# Recognition of a Nucleotidyltransferase-Family Protein by a Nanobody: A Case Study

The target is a nucleotidyltransferase family protein from an Elusimicrobiota bacterium; the chain shown may be one domain of it.

Target sequence: MSVIILAGGNAECMRLGEDYVPKLMIPIGGKPLLEHHIEWLKAAGQDSIRLCLGVNADAVRSHFSDGSAWGVRLQYLVYQNRIGNAGMVKSLGAASLPDDTLVLLGDVWARFDLAKMFEFHRSHAGLATLALRKPVKDDGAQTVVMGPSRRVVSFPDYPSDDPEAMAAVPVWIIRRALLHHVPDEGPCSFLKDVFPAAVRAGHELYGFPVAGEALDIGTPERLDQLSRRYAKSLAA

The binder is a nanobody, a single antibody domain that reaches its target mainly through three loops, CDR1, CDR2 and CDR3.

Starting nanobody: QVQLVESGGGLVQPRGSLRLSCAASGFTLSIISMSWYRQAPGKEREMVSTIFMGYPKINYSDSVKGRFTISRDNAKNTVYLHMNSLKPEDTAVYYCNARLLLSSPWGQGTQVTVSS

The predicted pose of the binder on its target:
Amino acid sequence: MSVIILAGGNAECMRLGEDYVPKLMIPIGGKPLLEHHIEWLKAAGQDSIRLCLGVNADAVRSHFSDGSAWGVRLQYLVYQNRIGNAGMVKSLGAASLPDDTLVLLGDVWARFDLAKMFEFHRSHAGLATLALRKPVKDDGAQTVVMGPSRRVVSFPDYPSDDPEAMAAVPVWIIRRALLHHVPDEGPCSFLKDVFPAAVRAGHELYGFPVAGEALDIGTPERLDQLSRRYAKSLAA
Amino acid sequence: QVQLVESGGGLVQPRGSLRLSCAASGFTLSIISMSWYRQAPGKEREMVSTIFMGYPKINYSDSVKGRFTISRDNAKNTVYLHMNSLKPEDTAVYYCNARLLLSSPWGQGTQVTVSS
């Protein structure tokens, strides 16, 4: 399985005073956020990672190099913001991708059992497996409704009272065939465009409810809370 | 809670050298960057140099490039400012500042005086 981390785009930096700091390089317990992602992926047997980066590529490359010091192989790719995350993955070319690809958005904190997610993905022939969590009040995440046998049914635009409604975690496994549903032109998002269109076309997508951590770390407050919690766990 | 203590200031002749130290204590693993600022009498506090703790990036103001070098010793949680080719215009109180996600604590400052 190949791994793609999508860490470009307009929100890839955090403004702190006069500085624009790459989110991937913000320390959590003394280690950059990206190092935590690498460790999590490596623990799940993934040691070959493609990084799609925007303006922060030099900062990331200057620290991580080819990834060998962390026991992984890093390939650096330029993130094409104007075509969206699905357009970015398709632009790599279907021939450069294996049958299954793990896609991770780089500013999420996720520490659930990837090996179980891989096993579930292999148990079905659907075009993707989407990591899902229970929604929280005032959730900013995309709502995803599962039906029987974890089949994804719909992607409502509003929060839903449906007891089967879940919140998307931007971690998913895609089959190469899904890329046929990505248009060649214009901006295209997996969660907003590709996955809904595939379901409307009658294709199977499946949800994987996560049992571990899946946190939105899009604000300094949430990152600081995570950093303090992680530091306490190291001291225990 | 991060605390910063500067040291190494003093009186120095023109074209002389001086090394400032800033020792950090407390929740130091959360520090994103460390900076030196200076404030001359009657002037605004200005950035001198910044070093990032998570990756190898260093910034210098134009007025000190080629003369000052910032460095760090992670084992001691200490950042240094090596000042060479000092000029009377470098006379100021030098302050250490740390960048955290939700705060930006300052040290008490250390006086550098270059005789004219």

Residues are numbered sequentially along each chain. Structures and verdicts on binding alike are computed predictions, with no laboratory measurement behind them.

The modelled site combines a loop and strand segment of the target, roughly L16 to P32, with two helical patches, one around A59 to H63 and the other around P220 to D224. It is largely nonpolar, with acidic residues at D19, E221 and D224. In the starting model, the binder's CDR1 places F27 against R228 and A231, L29 against G29 and G30, and I32 against V21 and P27. In CDR2, Y55 covers P22, M25 and A59, while P56 meets S62 and H63. In CDR3, R99 lies on L16, L101 fills a pocket lined by L16, I26, P220, L223 and D224, and L102 sits on P220, E221 and D224.

## 1. G54F + P56D + R99N

This triple mutant changed two CDR2 residues and one in CDR3, and is predicted to diminish binding sharply. G54 had only grazed the target's M25, P32 and H63, whereas P56 packed on S62 and H63, and R99 on L16. With all three mutations, the model gave no reliable placement for the binder. Asparagine is shorter than arginine and uncharged, which may have cost the contact with L16, but the three effects cannot be separated. The starting design remained the best design so far.

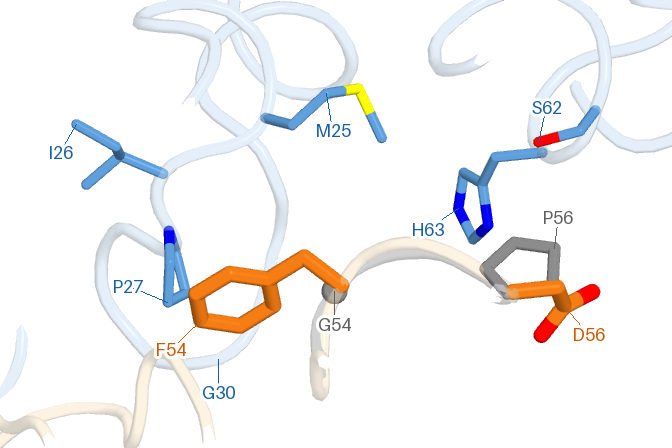
Close-up of G54F and P56D, laid onto the earlier design's pose, near target residues P27, G30, S62 and H63, with old side chains gray, new ones orange and the target's residues blue. Dashes in these pictures mark polar contacts in a single prediction; some don't hold up in repeat predictions, and the text doesn't count them.

## 2. Y55M

Replacing the CDR2 tyrosine with methionine is expected to reduce affinity. Y55 had packed on the target's P22, M25 and A59; M55 kept the first two and lost A59. Elsewhere, the binder's F27 let go of R228. A likely reason is that a flexible, narrow chain covers this nonpolar patch less fully than a broad aromatic ring. The starting design was kept.

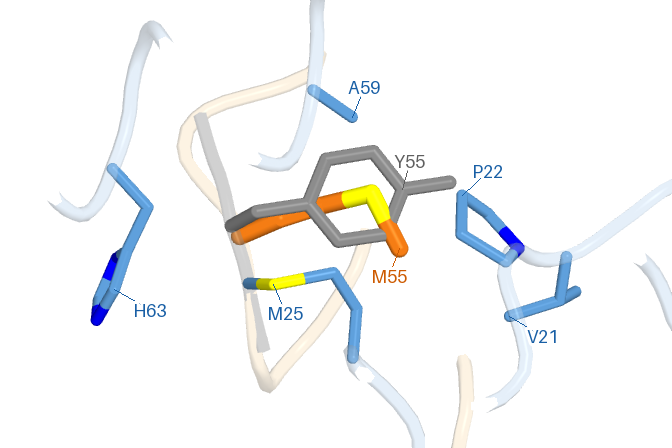
Close-up of Y55M beside target residues P22, M25 and A59.

## 3. G54K + P56N + L101F

Two CDR2 mutations joined one in CDR3, and the combination is computed to be strongly unfavorable. Before it, L101 was buried among the target's L16, I26, P220, L223 and D224, P56 touched S62 and H63, and G54 made only marginal contact. Afterwards no dependable pose emerged. Phenylalanine is bulkier than leucine and may not fit the same pocket, though either CDR2 mutation could equally be to blame. The starting design still stood.

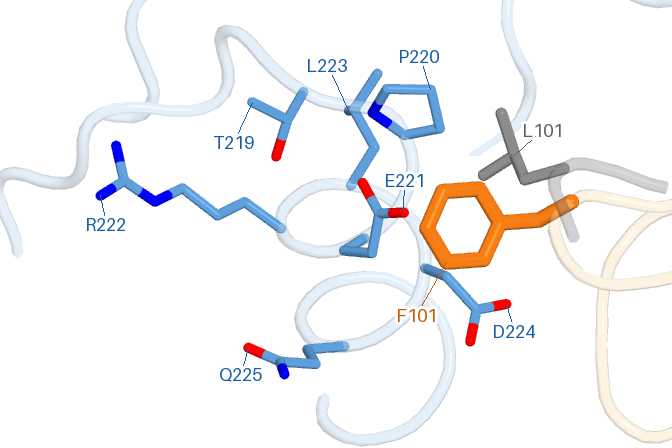
Close-up of L101F, laid onto the earlier design's pose, near target residues P220, L223 and D224.

## 4. R99M

This single CDR3 mutation is predicted to diminish binding by a wide margin. R99 had packed on the target's L16, and with methionine the model no longer placed the binder with confidence. Methionine is also long and could in principle cover a leucine, so the missing positive charge is the more likely problem, with the acidic D19 close by. The starting design carried forward.

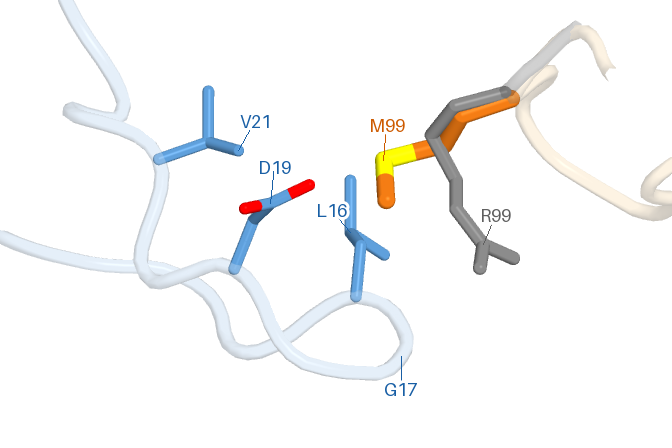
Close-up of R99M, laid onto the earlier design's pose, near target residues L16, G17 and D19.

## 5. L102I

Exchanging one CDR3 leucine for its isomer is computed to be unfavorable. Both L102 and I102 packed on the same target residues, P220, E221 and D224, so the list of contacts does not explain the drop. The two side chains are equally greasy and differ only in where they branch; a slightly poorer fit is possible, but that is a guess. The starting design was retained.

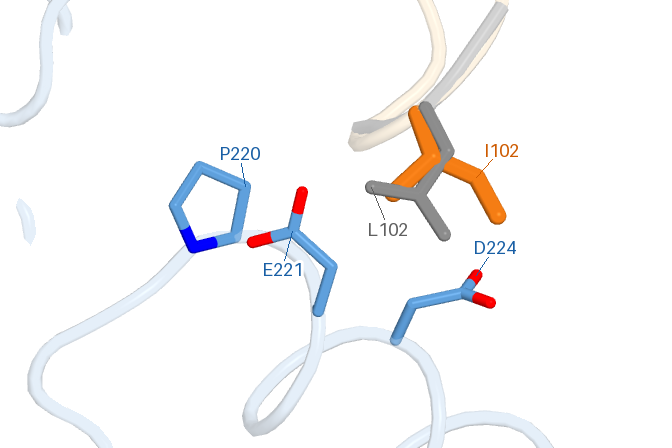
Close-up of L102I against target residues P220, E221 and D224.

## 6. Y55S

Serine in place of the CDR2 tyrosine is expected to reduce affinity severely. Y55 had covered the target's P22, M25 and A59, and with S55 the model could not settle on a trustworthy arrangement. Serine is small and polar, so it probably leaves this nonpolar patch uncovered. Methionine, which preserved part of the packing here, did less damage. The starting design remained the reference.

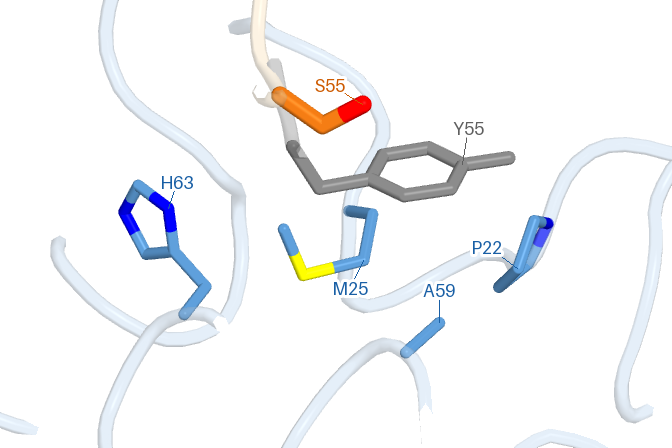
Close-up of Y55S near target residues P22, M25 and A59.

## 7. R99V

Valine at this CDR3 position is predicted to diminish binding, though less drastically than methionine did. The arginine's packing on the target's L16 could not be traced in the mutant, whose pose was uncertain. Valine is short and uncharged, so it probably can offer neither the reach nor the charge of arginine. The best design so far was still the starting one.

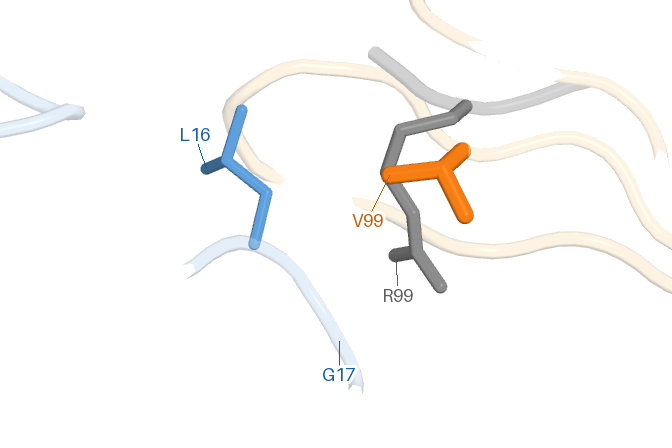
Close-up of R99V near target residues L16 and G17.

## 8. G54Y

Giving the CDR2 glycine a tyrosine side chain is predicted to boost binding greatly. G54 had merely brushed the target's M25, P32 and H63. Y54 packed on P27, G30 and P32, and its backbone formed a hydrogen bond to H63. The gain probably comes from a large aromatic surface resting on a loop rich in proline and glycine, where glycine had no side chain to offer. This mutant became the best design so far, and the next mutations were made on it.

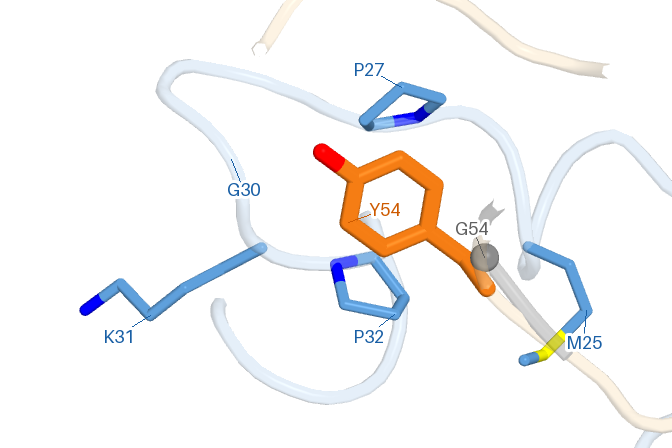
Close-up of G54Y over target residues P27, G30 and P32.

## 9. L29N + I32L + L101I

Two CDR1 mutations and one in CDR3 were made together, and the mutant is computed to be highly unfavorable. N29 exchanged packing on the target's G29 and G30 for a hydrogen bond to D224. L32 kept P27 but lost V21, and I101 lost L16 and I26. Although the binder's S30 gained contact with P27, Y54 lost both P32 and its backbone hydrogen bond to H63. The new polar contact evidently did not repay the lost packing, but no single mutation can be blamed. The G54Y design was kept.

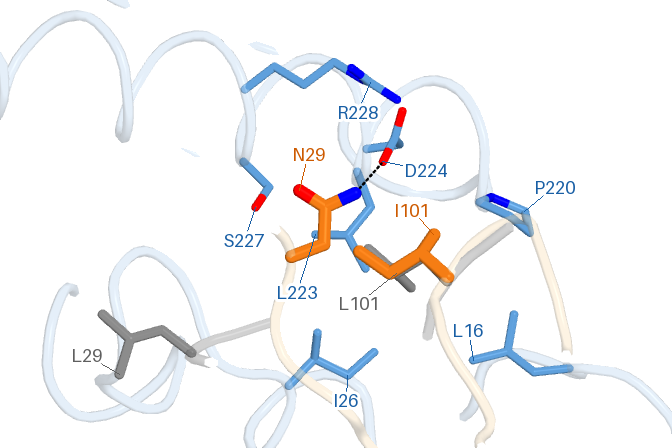
Close-up of L29N and L101I near target residues L16, I26, L223 and D224.

## 10. R99I

Isoleucine in place of the CDR3 arginine is expected to reduce affinity greatly. R99 had packed on the target's L16, whereas I99 packed on G30 in a different overall pose, so the two sets of contacts are not directly comparable. The shift suggests that an uncharged, greasy side chain does not hold the original arrangement in place. The G54Y design stayed in front.

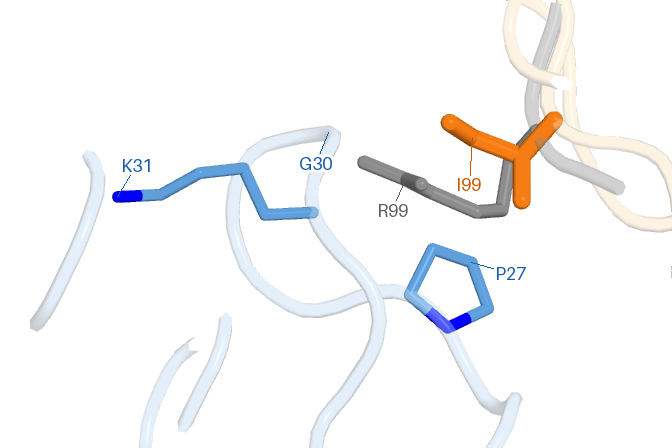
Close-up of R99I, with the old binder laid onto the new pose, near target residues P27, G30 and K31.

## 11. S33R

Changing this CDR1 serine to arginine is predicted to boost binding. S33 had scarcely reached the target's D19; R33 packed on it and formed a salt bridge, a contact between opposite charges. The binder's R99 also gained a salt bridge with D19 and a hydrogen bond to the backbone of L16, while L101 gave up P220. Pairing positive charge with an acidic residue is the probable source of the gain. The mutation was carried forward, joining G54Y in the best design so far.

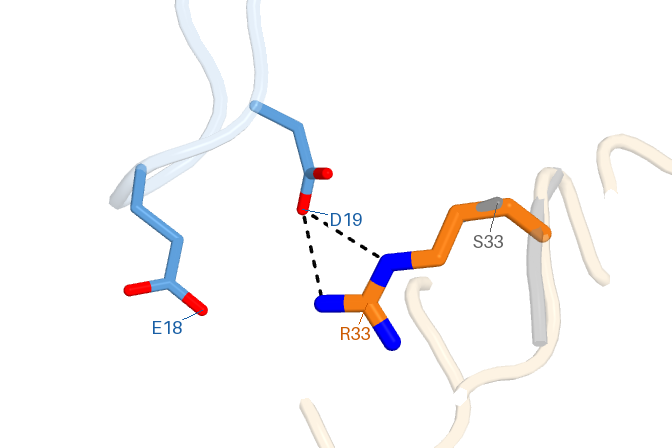
Close-up of S33R beside target residues E18 and D19.

## 12. P56D

Aspartate in place of the CDR2 proline is computed to be neutral, leaving predicted affinity about where it was. P56 had packed on the target's S62 and H63, which D56 only skimmed. Meanwhile, the binder's F27 gained R228 and L29 gained G29. These gains may have offset the weaker CDR2 contact. The mutation was not carried forward, and the design with Y54 and R33 stood.

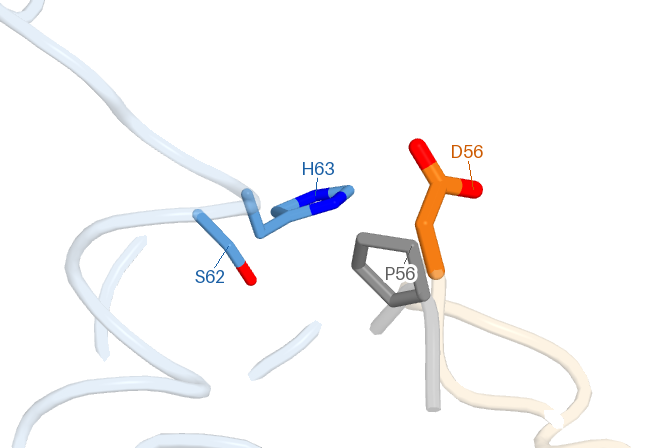
Close-up of P56D near target residues S62 and H63.

## 13. Y54D

Swapping the CDR2 tyrosine for aspartate is predicted to diminish binding heavily. Y54 had packed on the target's P27, G30 and P32. D54 lost all of that and kept only the hydrogen bond to H63, which comes from the backbone. The binder's L29 also lost G30, and P56 lost H63. A short, charged side chain is probably a poor match for this mostly nonpolar loop. The best design so far was unchanged.

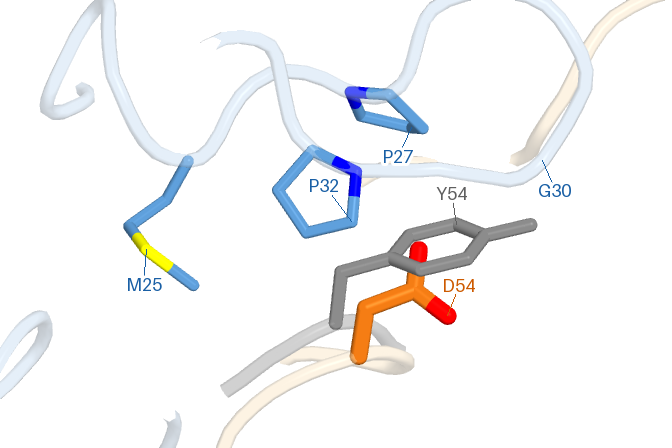
Close-up of Y54D near target residues P27, G30 and P32.

## 14. I32T + Y55H + R99K

One mutation in each of the three CDRs gave a mutant that is expected to reduce affinity very substantially. The residues replaced were I32, packed on the target's V21 and P27; Y55, on P22, M25 and A59; and R99, which packed on L16, hydrogen-bonded to its backbone and formed a salt bridge with D19. The mutant had no credible pose. Lysine keeps the positive charge, so charge alone evidently could not rescue the combination, but the share of each mutation is unknown. The Y54 and R33 design was retained.

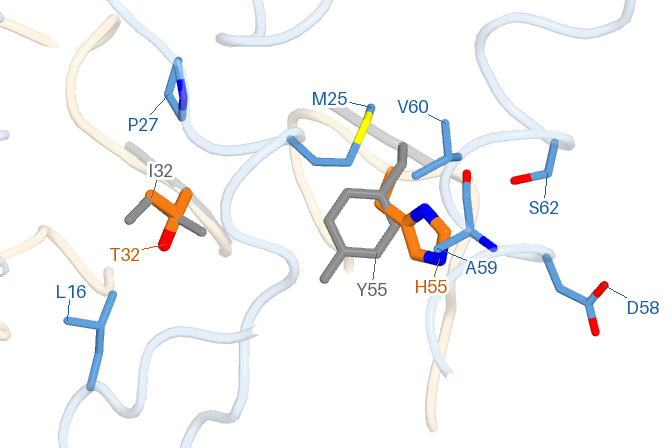
Close-up of I32T and Y55H, laid onto the earlier design's pose, near target residues P27, A59 and S62.

## 15. F27L + T28V + P56D

Two CDR1 mutations accompanied the aspartate in CDR2, and the trio is predicted to boost binding. Neither residue 27 nor residue 28 had a steady contact with the target before or after. D56 packed on the target's S62 and received a backbone hydrogen bond to it, though contact with H63 was lost. Since P56D alone had made no clear difference, the CDR1 pair may contribute, perhaps indirectly; the contacts do not show how. All three mutations were carried forward.

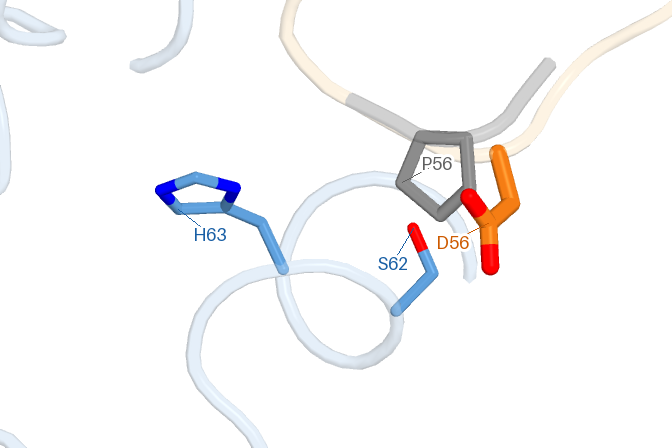
Close-up of P56D near target residues S62 and H63.

## 16. R33Y

Tyrosine in place of the CDR1 arginine is computed to be unfavorable. R33 had packed on the target's D19 and formed a salt bridge with it; Y33 still packed there but offered a hydrogen bond instead. L29 gained G29, while Y54 lost P32 and D56 lost its contacts with S62. A neutral side chain probably satisfies an acidic residue less well than a positive one. The design from the previous trial was kept.

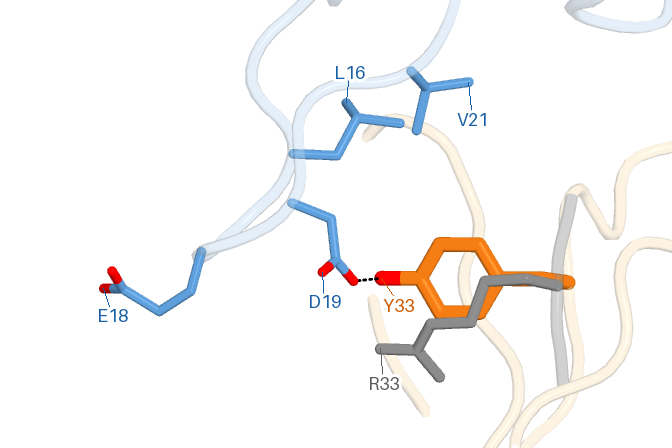
Close-up of R33Y near target residues E18 and D19.

## 17. Y54M

Methionine in place of the CDR2 tyrosine is expected to reduce affinity. M54 kept the target's P27, G30 and P32, added M25 and K31, and retained the backbone hydrogen bond to H63; L29 also gained G29. More contacts thus came with a poorer prediction, which the contacts themselves do not explain. The loss of the aromatic ring is one plausible cause. The best design so far was not replaced.

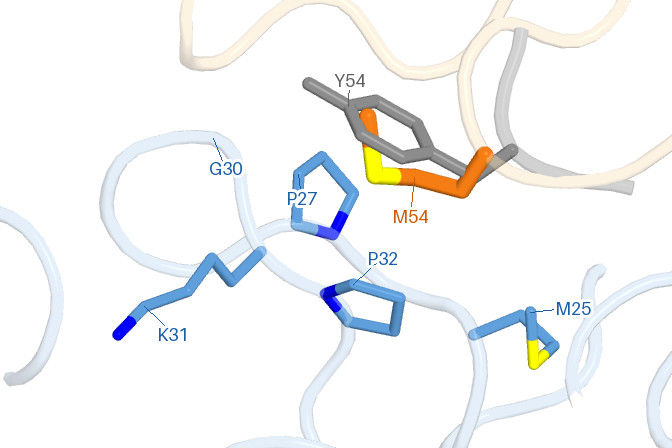
Close-up of Y54M over target residues M25, P27, G30, K31 and P32.

## The Resulting Design

The best design overall is the one from trial 15, which carries F27L, T28V, S33R, G54Y and P56D. It is predicted to bind far better than the starting nanobody.

Best design: QVQLVESGGGLVQPRGSLRLSCAASGLVLSIIRMSWYRQAPGKEREMVSTIFMYYDKINYSDSVKGRFTISRDNAKNTVYLHMNSLKPEDTAVYYCNARLLLSSPWGQGTQVTVSS

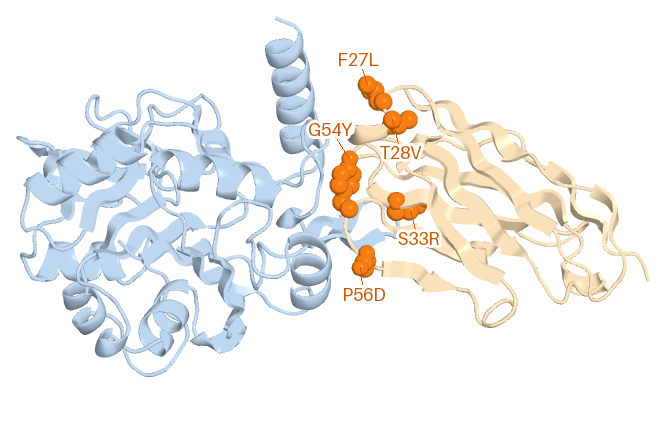
The whole complex, target pale blue and binder pale orange, with the side chains that differ from the start as orange spheres.

## What This Target Wants from a Binder

The predictions favor an aromatic residue at binder position 54, over the target's P27, G30 and P32: tyrosine surpassed glycine, aspartate and methionine. Tyrosine is also favored at 55, over P22, M25 and A59, where methionine was worse and serine much worse.

The acidic D19 calls for positive charge. Arginine at 33 outperformed serine and tyrosine, and arginine at 99, which also contacts L16, outperformed methionine, valine and isoleucine. Lysine at 99 was tried only alongside other mutations, so its own effect is open.

In CDR3, leucine at 102 is preferred to isoleucine. Leucine at 101 fills a nonpolar pocket, but its replacements, like those of L29 and I32, were tested only in combinations. Position 56 tolerates proline or aspartate, and the benefit seen with F27L and T28V cannot be assigned to either.

What the predictions advise against is a small or acidic side chain on the nonpolar loop and an uncharged one facing D19. They also caution that a longer list of contacts does not guarantee a better design.